# Shaping a minibinder against a YciI family protein

A helical stretch on the surface of a YciI family protein from Bacteroidota presents a proline and several leucines, bordered by glutamates and arginines. An 81-residue helical minibinder covers this patch, with its greasy middle and charged rim. All structures and binding effects described here are model predictions, and experiments might show something different.

Target sequence: MKQYLLLLKGKKELDYSPEQLQKRLEEYRTWVTTIEEHYVADNRLERIGAHISQKNEITTDGPFLEAKEIIAGFIIIKATNLDEAVTISNSSPLLNYFEIYVRPMVPND

Starting binder: SEEQLEELEEKIEEVEELMADEGADEFAEAYFEEKYGKDEYEKSKKLWKKARERGDYELLSLVEEFFAEAFEKYAEAQAAQ

Folding the sequences together gives this model.
Amino acid sequence: MKQYLLLLKGKKELDYSPEQLQKRLEEYRTWVTTIEEHYVADNRLERIGAHISQKNEITTDGPFLEAKEIIAGFIIIKATNLDEAVTISNSSPLLNYFEIYVRPMVPND
Amino acid sequence: SEEQLEELEEKIEEVEELMADEGADEFAEAYFEEKYGKDEYEKSKKLWKKARERGDYELLSLVEEFFAEAFEKYAEAQAAQ
Repeated sequence: MKQYLLLLKGKKELDYSPEQLQKRLEEYRTWVTTIEEHYVADNRLERIGAHISQKNEITTDGPFLEAKEIIAGFIIIKATNLDEAVTISNSSPLLNYFEIYVRPMVPND
Repeated sequence: SEEQLEELEEKIEEVEELMADEGADEFAEAYFEEKYGKDEYEKSKKLWKKARERGDYELLSLVEEFFAEAFEKYAEAQAAQ
């Protein structure tokens, strides 16, 4: 199976209540068990980072910038083709909180 | 990783120290209520206790960010006086 990157973009997490984020986490954990055979890895990303637009043009990227989309995390799944990866991604409860960008990963043999 | 877990434990200790500080605690309660609604600070503290009891560090990390933001605002307000 080929690997697919699911990039999670959306509003800042602090725009939700702690209870809403707990519910999100529980729904996510349940969903992962339903796709267990396709699941590879995931990580939540910290709120603050950097944007480098070109050499020596570096700005802070994070929650204090205007209403920009936040790169909140990523998930790696395996699937036989893009259509299957999209079907799996479309079943995710994370769509209540994020947009998901599904990108095939180039193998590096 | 061990390094990431140690960093989180330091953040947890900092939050708990500020929760015990009457001024910070009162400020954070008002901040939570304005931003998330009535009783949300107490609900979040109960969630914190549950996550600690269960050893659920992923949930602790999420909830810690809410307290950290409130306490950062407290520090800003104190510095502006």

At the start, binder Tyr36, Ser44, Leu47 and Phe66 gather around target Pro18, while binder Glu58, Leu59 and Leu62 cover target Leu25. On the rim, binder Asp56 and Glu58 form salt bridges with target Arg29, and binder Glu65 pairs with target Arg44 and Arg47.

Every mutation is in the binder. Each design is built from, and compared with, the current lead: the best design so far, initially the starting binder.

## Around target Pro18 and Arg29

Leu47Tyr/Asp56Glu is predicted to be strongly deleterious. In the current lead, Leu47 on binder helix 3 rests against target Pro18 and Gln22, and Asp56 in the following loop pairs with target Arg29. The mutant cannot be placed reliably on the target, so its contacts are unknown. Since glutamate keeps the charge, the bulky tyrosine is a plausible culprit, though either mutation could be responsible.

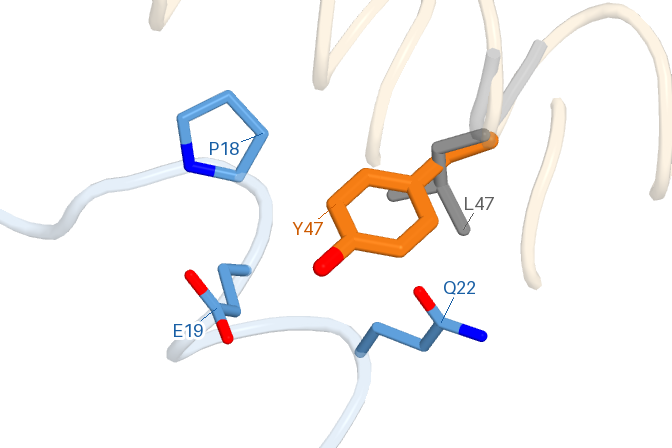
Leu47Tyr beside target Pro18, Glu19 and Gln22, with the old side chain in gray, the new one in orange and target residues in blue. Each close-up shows one of several predicted models, with close polar atoms joined by dashes; only those that persist from model to model count as bonds in the text.

For Leu47Gln/Asp56Gln/Glu69Met, the prediction is also strongly deleterious. No dependable binding arrangement emerges. The glutamines put a polar group beside target Pro18 and remove a negative charge facing target Arg29, while methionine replaces a helix 4 residue that touches target Leu14. Any of these might contribute.

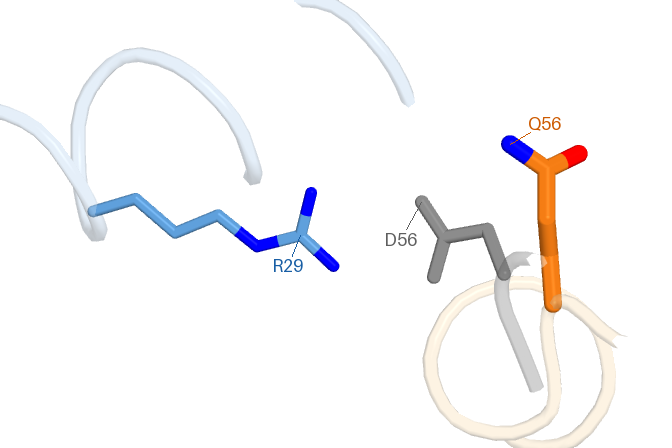
Asp56Gln shown with target Arg29.

Glu65Asp/Phe66Met, on binder helix 4, is predicted to be deleterious. The shorter aspartate keeps the salt bridge to target Arg44 but loses the one to target Arg47, although it also escapes the like charge of target Glu13. Methionine retains the phenylalanine's contacts with target Ser17, Pro18 and Leu21 and gives up Leu14 and Tyr16. Reduced reach across the surface may explain the decline.

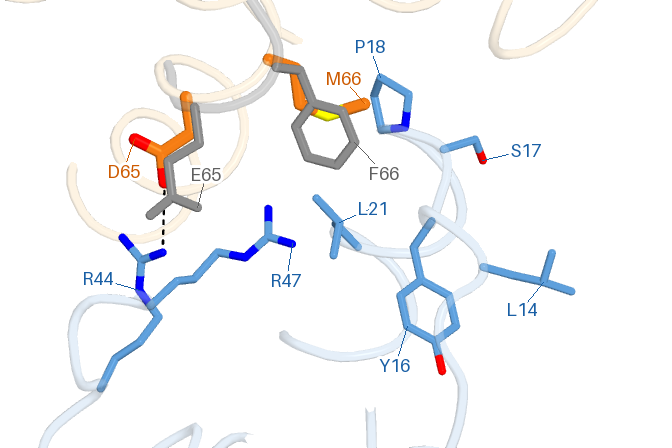
Phe66Met and Glu65Asp with target Leu14, Tyr16, Ser17, Pro18, Leu21, Arg44 and Arg47.

The design carrying Leu47Tyr/Ser61Tyr has a strongly deleterious predicted effect. Ser61, on binder helix 4, donates or accepts a hydrogen bond at target Arg44 in the current lead, and a tyrosine would hold its hydroxyl much farther out. With the mutant's position unresolved, crowding there or beside target Pro18 remains a guess.

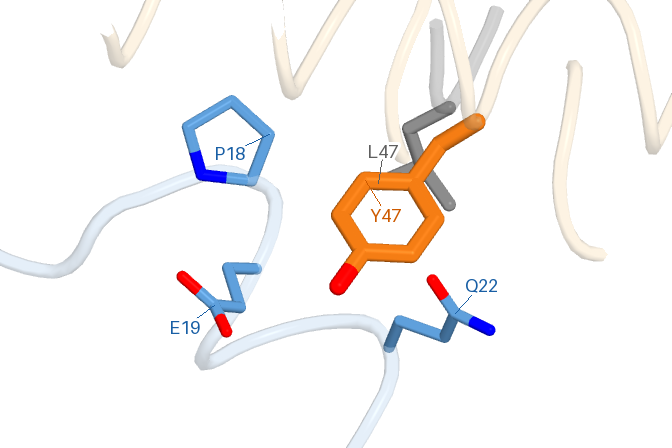
Leu47Tyr near target Pro18, Glu19 and Gln22.

Leu47Phe/Phe66Met is expected to be highly deleterious, and it yields no trustworthy complex. Both original side chains touch target Pro18, and both replacements are hydrophobic. This suggests that greasiness alone is not enough around the proline and that shape matters too.

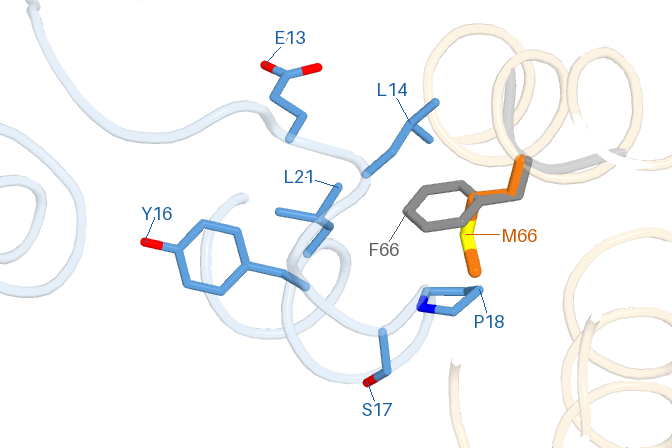
Phe66Met, overlaid on the earlier design's pose, with target Glu13, Leu14, Tyr16, Ser17, Pro18 and Leu21.

## From target Leu25 across to Leu14

A strongly deleterious effect is predicted for Asp56Met/Leu62Met. Binder Leu62 normally lies against target Leu25 and Arg44, and methionine would exchange its branched shape for a more flexible chain. At binder position 56, methionine cannot form the salt bridge to target Arg29. The mutant's placement is too uncertain to show which change matters more.

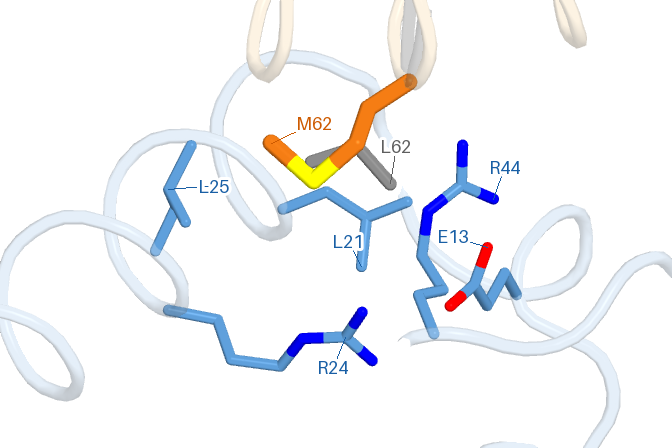
Leu62Met, superimposed on the earlier design's pose, with target Glu13, Leu21, Arg24, Leu25 and Arg44.

Lys35Trp/Ser44Leu is predicted to be severely deleterious. Lys35 on binder helix 2 only grazes target Leu14, while the small Ser44 on helix 3 sits against target Pro18. Both replacements add hydrophobic bulk, perhaps more than there is room for, but no reliable structure is available to confirm this.

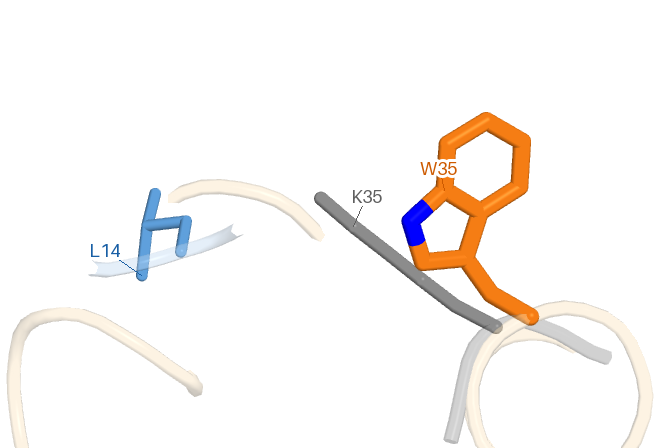
Lys35Trp, placed on the earlier design's pose, beside target Leu14.

With Phe32Leu/Glu65Tyr/Phe66Leu, the computed effect is again strongly deleterious, and the binding mode is undefined. Tyrosine removes the charge that pairs binder position 65 with target Arg44 and Arg47. The leucines replace binder Phe32, which just brushes target Pro18, and Phe66, which stretches from target Leu14 to Leu21. Lost charge pairing and altered packing are both possible causes.

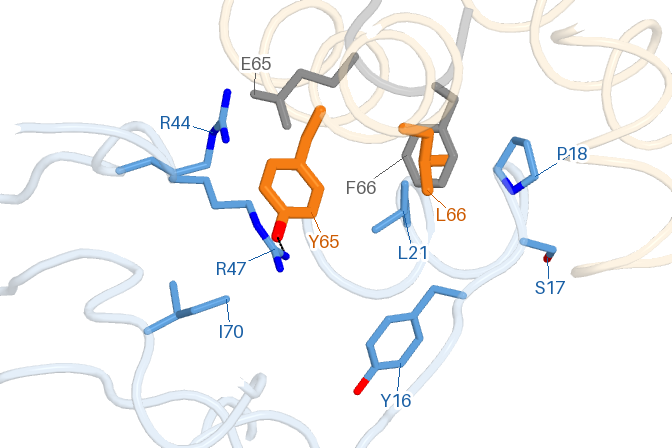
Phe66Leu and Glu65Tyr with target Tyr16, Ser17, Pro18, Leu21, Arg44, Arg47 and Ile70.

## Where binder helices 3 and 4 meet the target

Leu47Gln/Ala68Met comes out as deleterious in the prediction. Binder Gln47 stays against target Gln22 and adds a hydrogen bond to it, but it no longer touches target Pro18. Binder position 68 makes no lasting target contact before or after, and binder Leu62 picks up target Leu21. One reading is that the new hydrogen bond does not repay the loss of nonpolar contact with the proline ring.

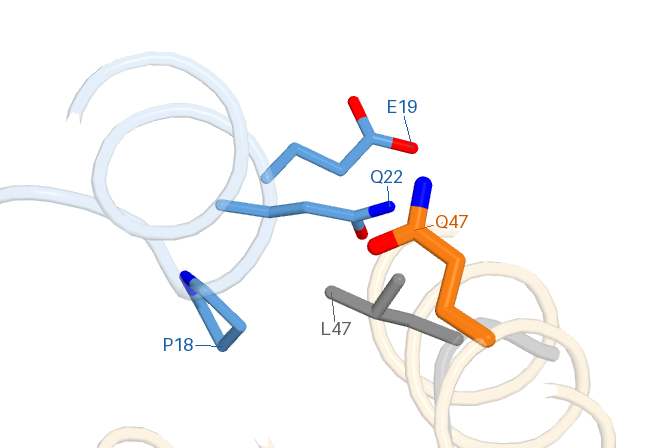
Leu47Gln with target Pro18, Glu19 and Gln22.

Glu6Ala/Leu47Ile/Phe66Ser is predicted to be beneficial and becomes the current lead. Isoleucine keeps the leucine's contacts with target Pro18 and Gln22 and adds Glu19. Serine touches only Pro18 of the broad target patch that phenylalanine covered, yet binder Phe32 and Val63 now settle against that proline. Position 6, on binder helix 1, has no stable target contact in either form.

A much smaller residue at binder position 66 may let its neighbours close around the proline. The three mutations arrive together, however, so none can take sole credit.

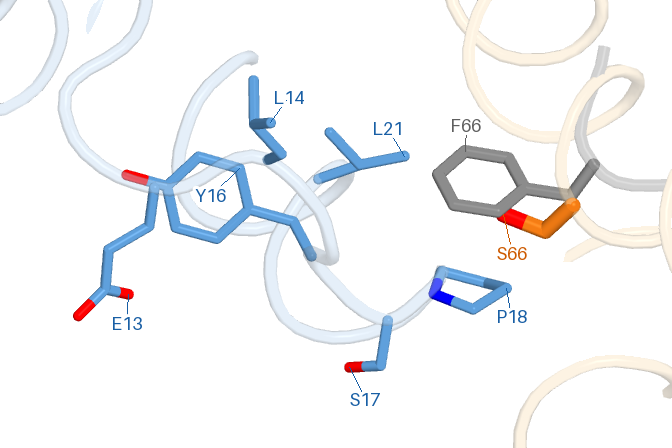
Phe66Ser with target Glu13, Leu14, Tyr16, Ser17, Pro18 and Leu21.

Adding Glu10Ala/Glu69Phe has a beneficial predicted effect, and both mutations are carried forward. In the design they modify, binder Glu69 no longer holds a consistent target contact. Phenylalanine reaches target Leu14, giving that aliphatic side chain a nonpolar partner. This is the likelier source of the gain, although binder Ala10, which stays off the interface like the glutamate it replaces, could help indirectly.

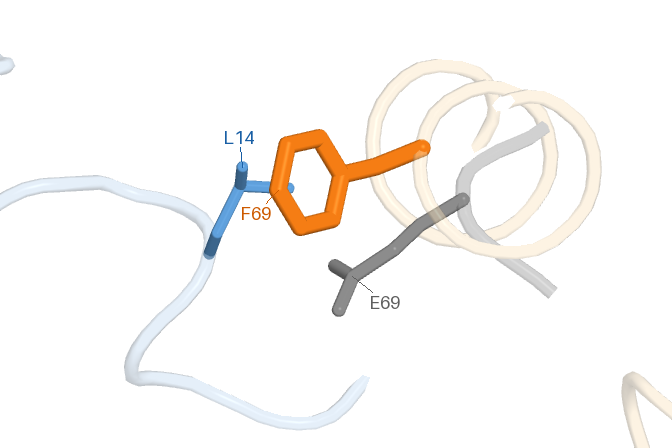
Glu69Phe beside target Leu14.

## The Leu21 and Leu25 patch and the Glu19 rim of the target

Lys43Asn/Leu62Gln is predicted to be strongly deleterious. In the current lead, Lys43 on binder helix 3 forms a salt bridge with target Glu19, and binder Leu62 nestles among target Leu21, Leu25 and Arg44. The mutant has no convincing docked structure. Removing a charge pair and putting an amide among leucines could each be costly.

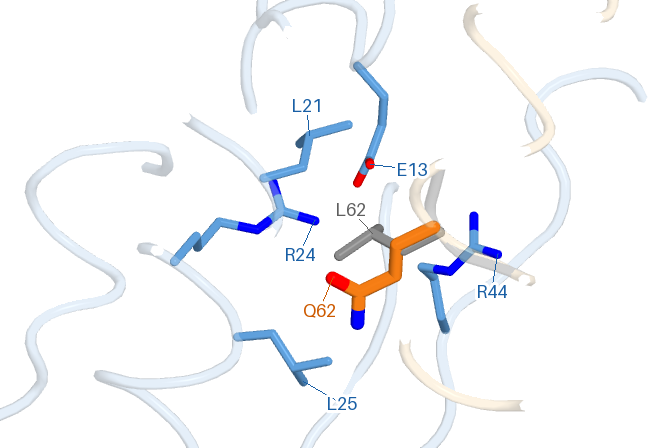
Leu62Gln, overlaid on the earlier design's pose, with target Glu13, Leu21, Arg24, Leu25 and Arg44.

The prediction for Leu62Phe/Val63Ala/Glu65His is highly deleterious. Binder Phe62 touches the same target residues as the leucine, and Ala63 still meets target Pro18. Binder His65 loses the salt bridge to target Arg44 but turns the like-charge encounter with target Glu13 into a hydrogen bond. Binder Tyr36 also gains a hydrogen bond to the backbone of target Tyr16. These contacts do not readily explain so large a decline.

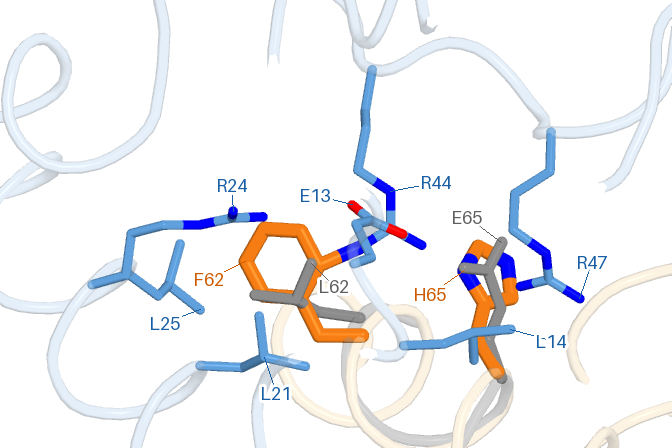
Leu62Phe and Glu65His with target Glu13, Leu14, Leu21, Arg24, Leu25, Arg44 and Arg47.

Tyr36His/Lys43Tyr is expected to be strongly deleterious, leaving the binder without a well-defined position. Tyr36 on binder helix 2 lies along target Tyr16 and Ser17 and hydrogen-bonds to the backbone of target Leu14. Histidine may be too short to do both, and tyrosine at binder position 43 cannot replace the positive charge facing target Glu19.

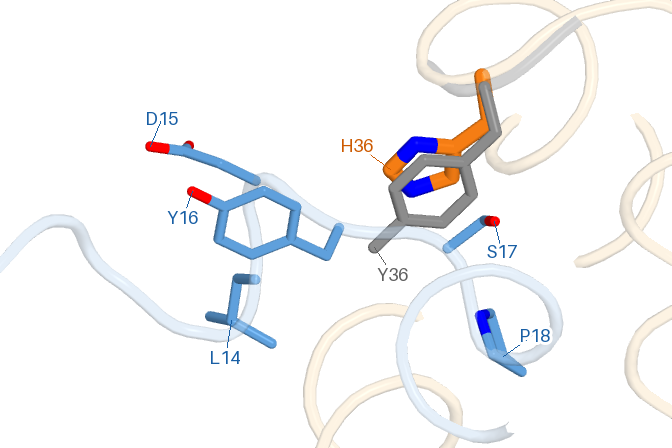
Tyr36His, superimposed on the earlier design's pose, with target Leu14, Asp15, Tyr16, Ser17 and Pro18.

Glu58Tyr/Leu59Tyr/Gln78Asn, all on binder helix 4, is computed to be severely deleterious. Binder Tyr58 still touches target Leu25 but forfeits the salt bridge to target Arg29. Binder Tyr59 keeps target Gln22 and Leu25 and adds a hydrogen bond to the target Pro18 backbone, while position 78 stays off the interface.

Nearby, binder Leu62 gains target Glu13 and binder Val63 gains target Leu21, but binder Ile47 lets go of target Pro18. The lost salt bridge and disturbed proline packing may outweigh the additions.

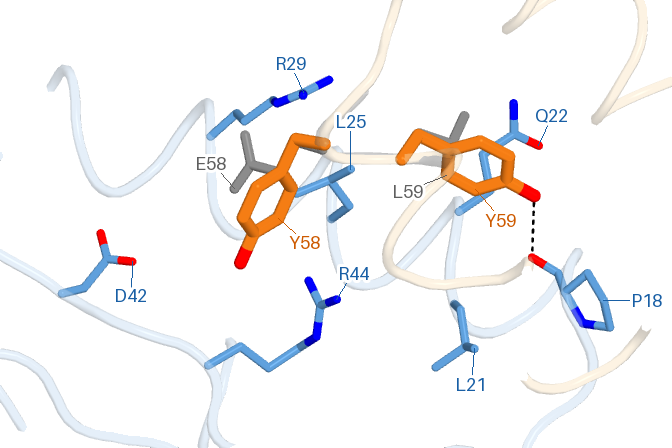
Leu59Tyr and Glu58Tyr with target Pro18, Leu21, Gln22, Leu25, Arg29, Asp42 and Arg44.

Glu14Ala/Glu40Gln is predicted to be beneficial and takes over as the current lead. Glu40 on binder helix 3 holds a negative charge close to target Glu19. Glutamine, similar in size but uncharged, instead forms hydrogen bonds to target Ser17 and Glu19. Replacing repulsion with attraction probably helps, though the mutation at binder position 14, outside the interface, is not tested separately.

Elsewhere, binder Glu65 gains contact with target Leu14 and Arg47, including a salt bridge to the arginine. A backbone hydrogen bond between binder Ser61 and target Arg44 disappears.

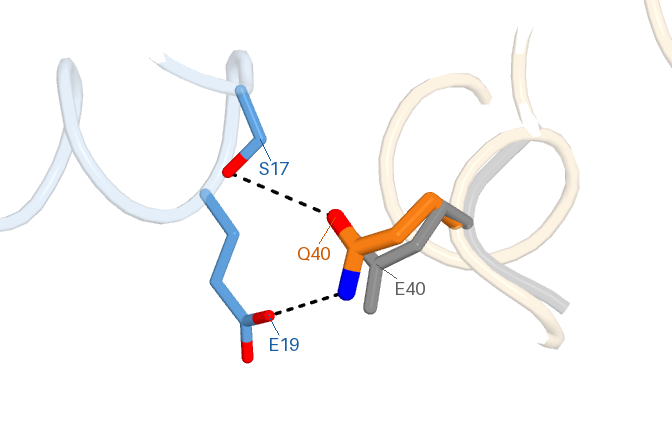
Glu40Gln with target Ser17 and Glu19.

## The interface as a whole

The best design overall carries Glu6Ala/Glu10Ala/Glu14Ala/Glu40Gln/Leu47Ile/Phe66Ser/Glu69Phe. Together these mutations are predicted to be strongly beneficial relative to the start, and the interface is modelled with confidence.

Final binder: SEEQLAELEAKIEAVEELMADEGADEFAEAYFEEKYGKDQYEKSKKIWKKARERGDYELLSLVEESFAFAFEKYAEAQAAQ

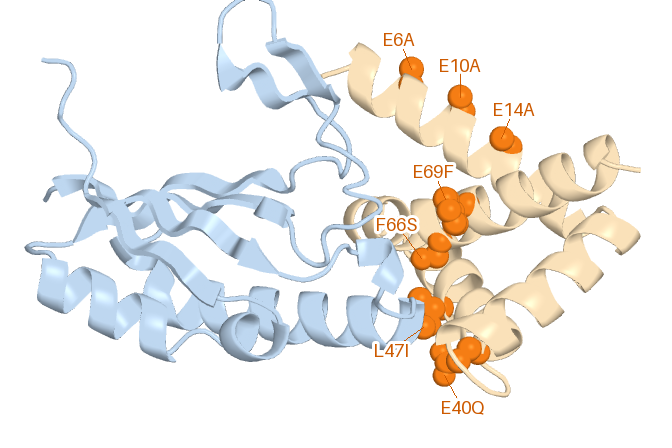
The whole final complex, with the target in pale blue, the binder in pale orange and side chains that differ from the start as orange spheres.

The predictions favor a close-fitting enclosure for target Pro18, built from binder Phe32, Tyr36, Ser44, Ile47, Val63 and Ser66, with Tyr36 also hydrogen-bonding to the target backbone. Binder position 47 appears to suit a branched aliphatic residue, and position 66 can be small. The target's leucines are best met by nonpolar partners: binder Leu59 and Leu62 at the Leu21 and Leu25 patch, and binder Phe69 at Leu14.

On the rim, the predictions favor matching each local charge. That means acidic binder residues at 56 and 58 for target Arg29, glutamate at 65 for target Arg47, and lysine at 43 with an uncharged amide at 40 for target Glu19.

Because mutations always come in groups, the warnings are tentative. The predictions disfavor designs with aromatic or polar residues at binder position 47, extra bulk at 44, 59 or 61, a replacement for Tyr36 or Leu62, or the removal of charges that form the rim's salt bridges.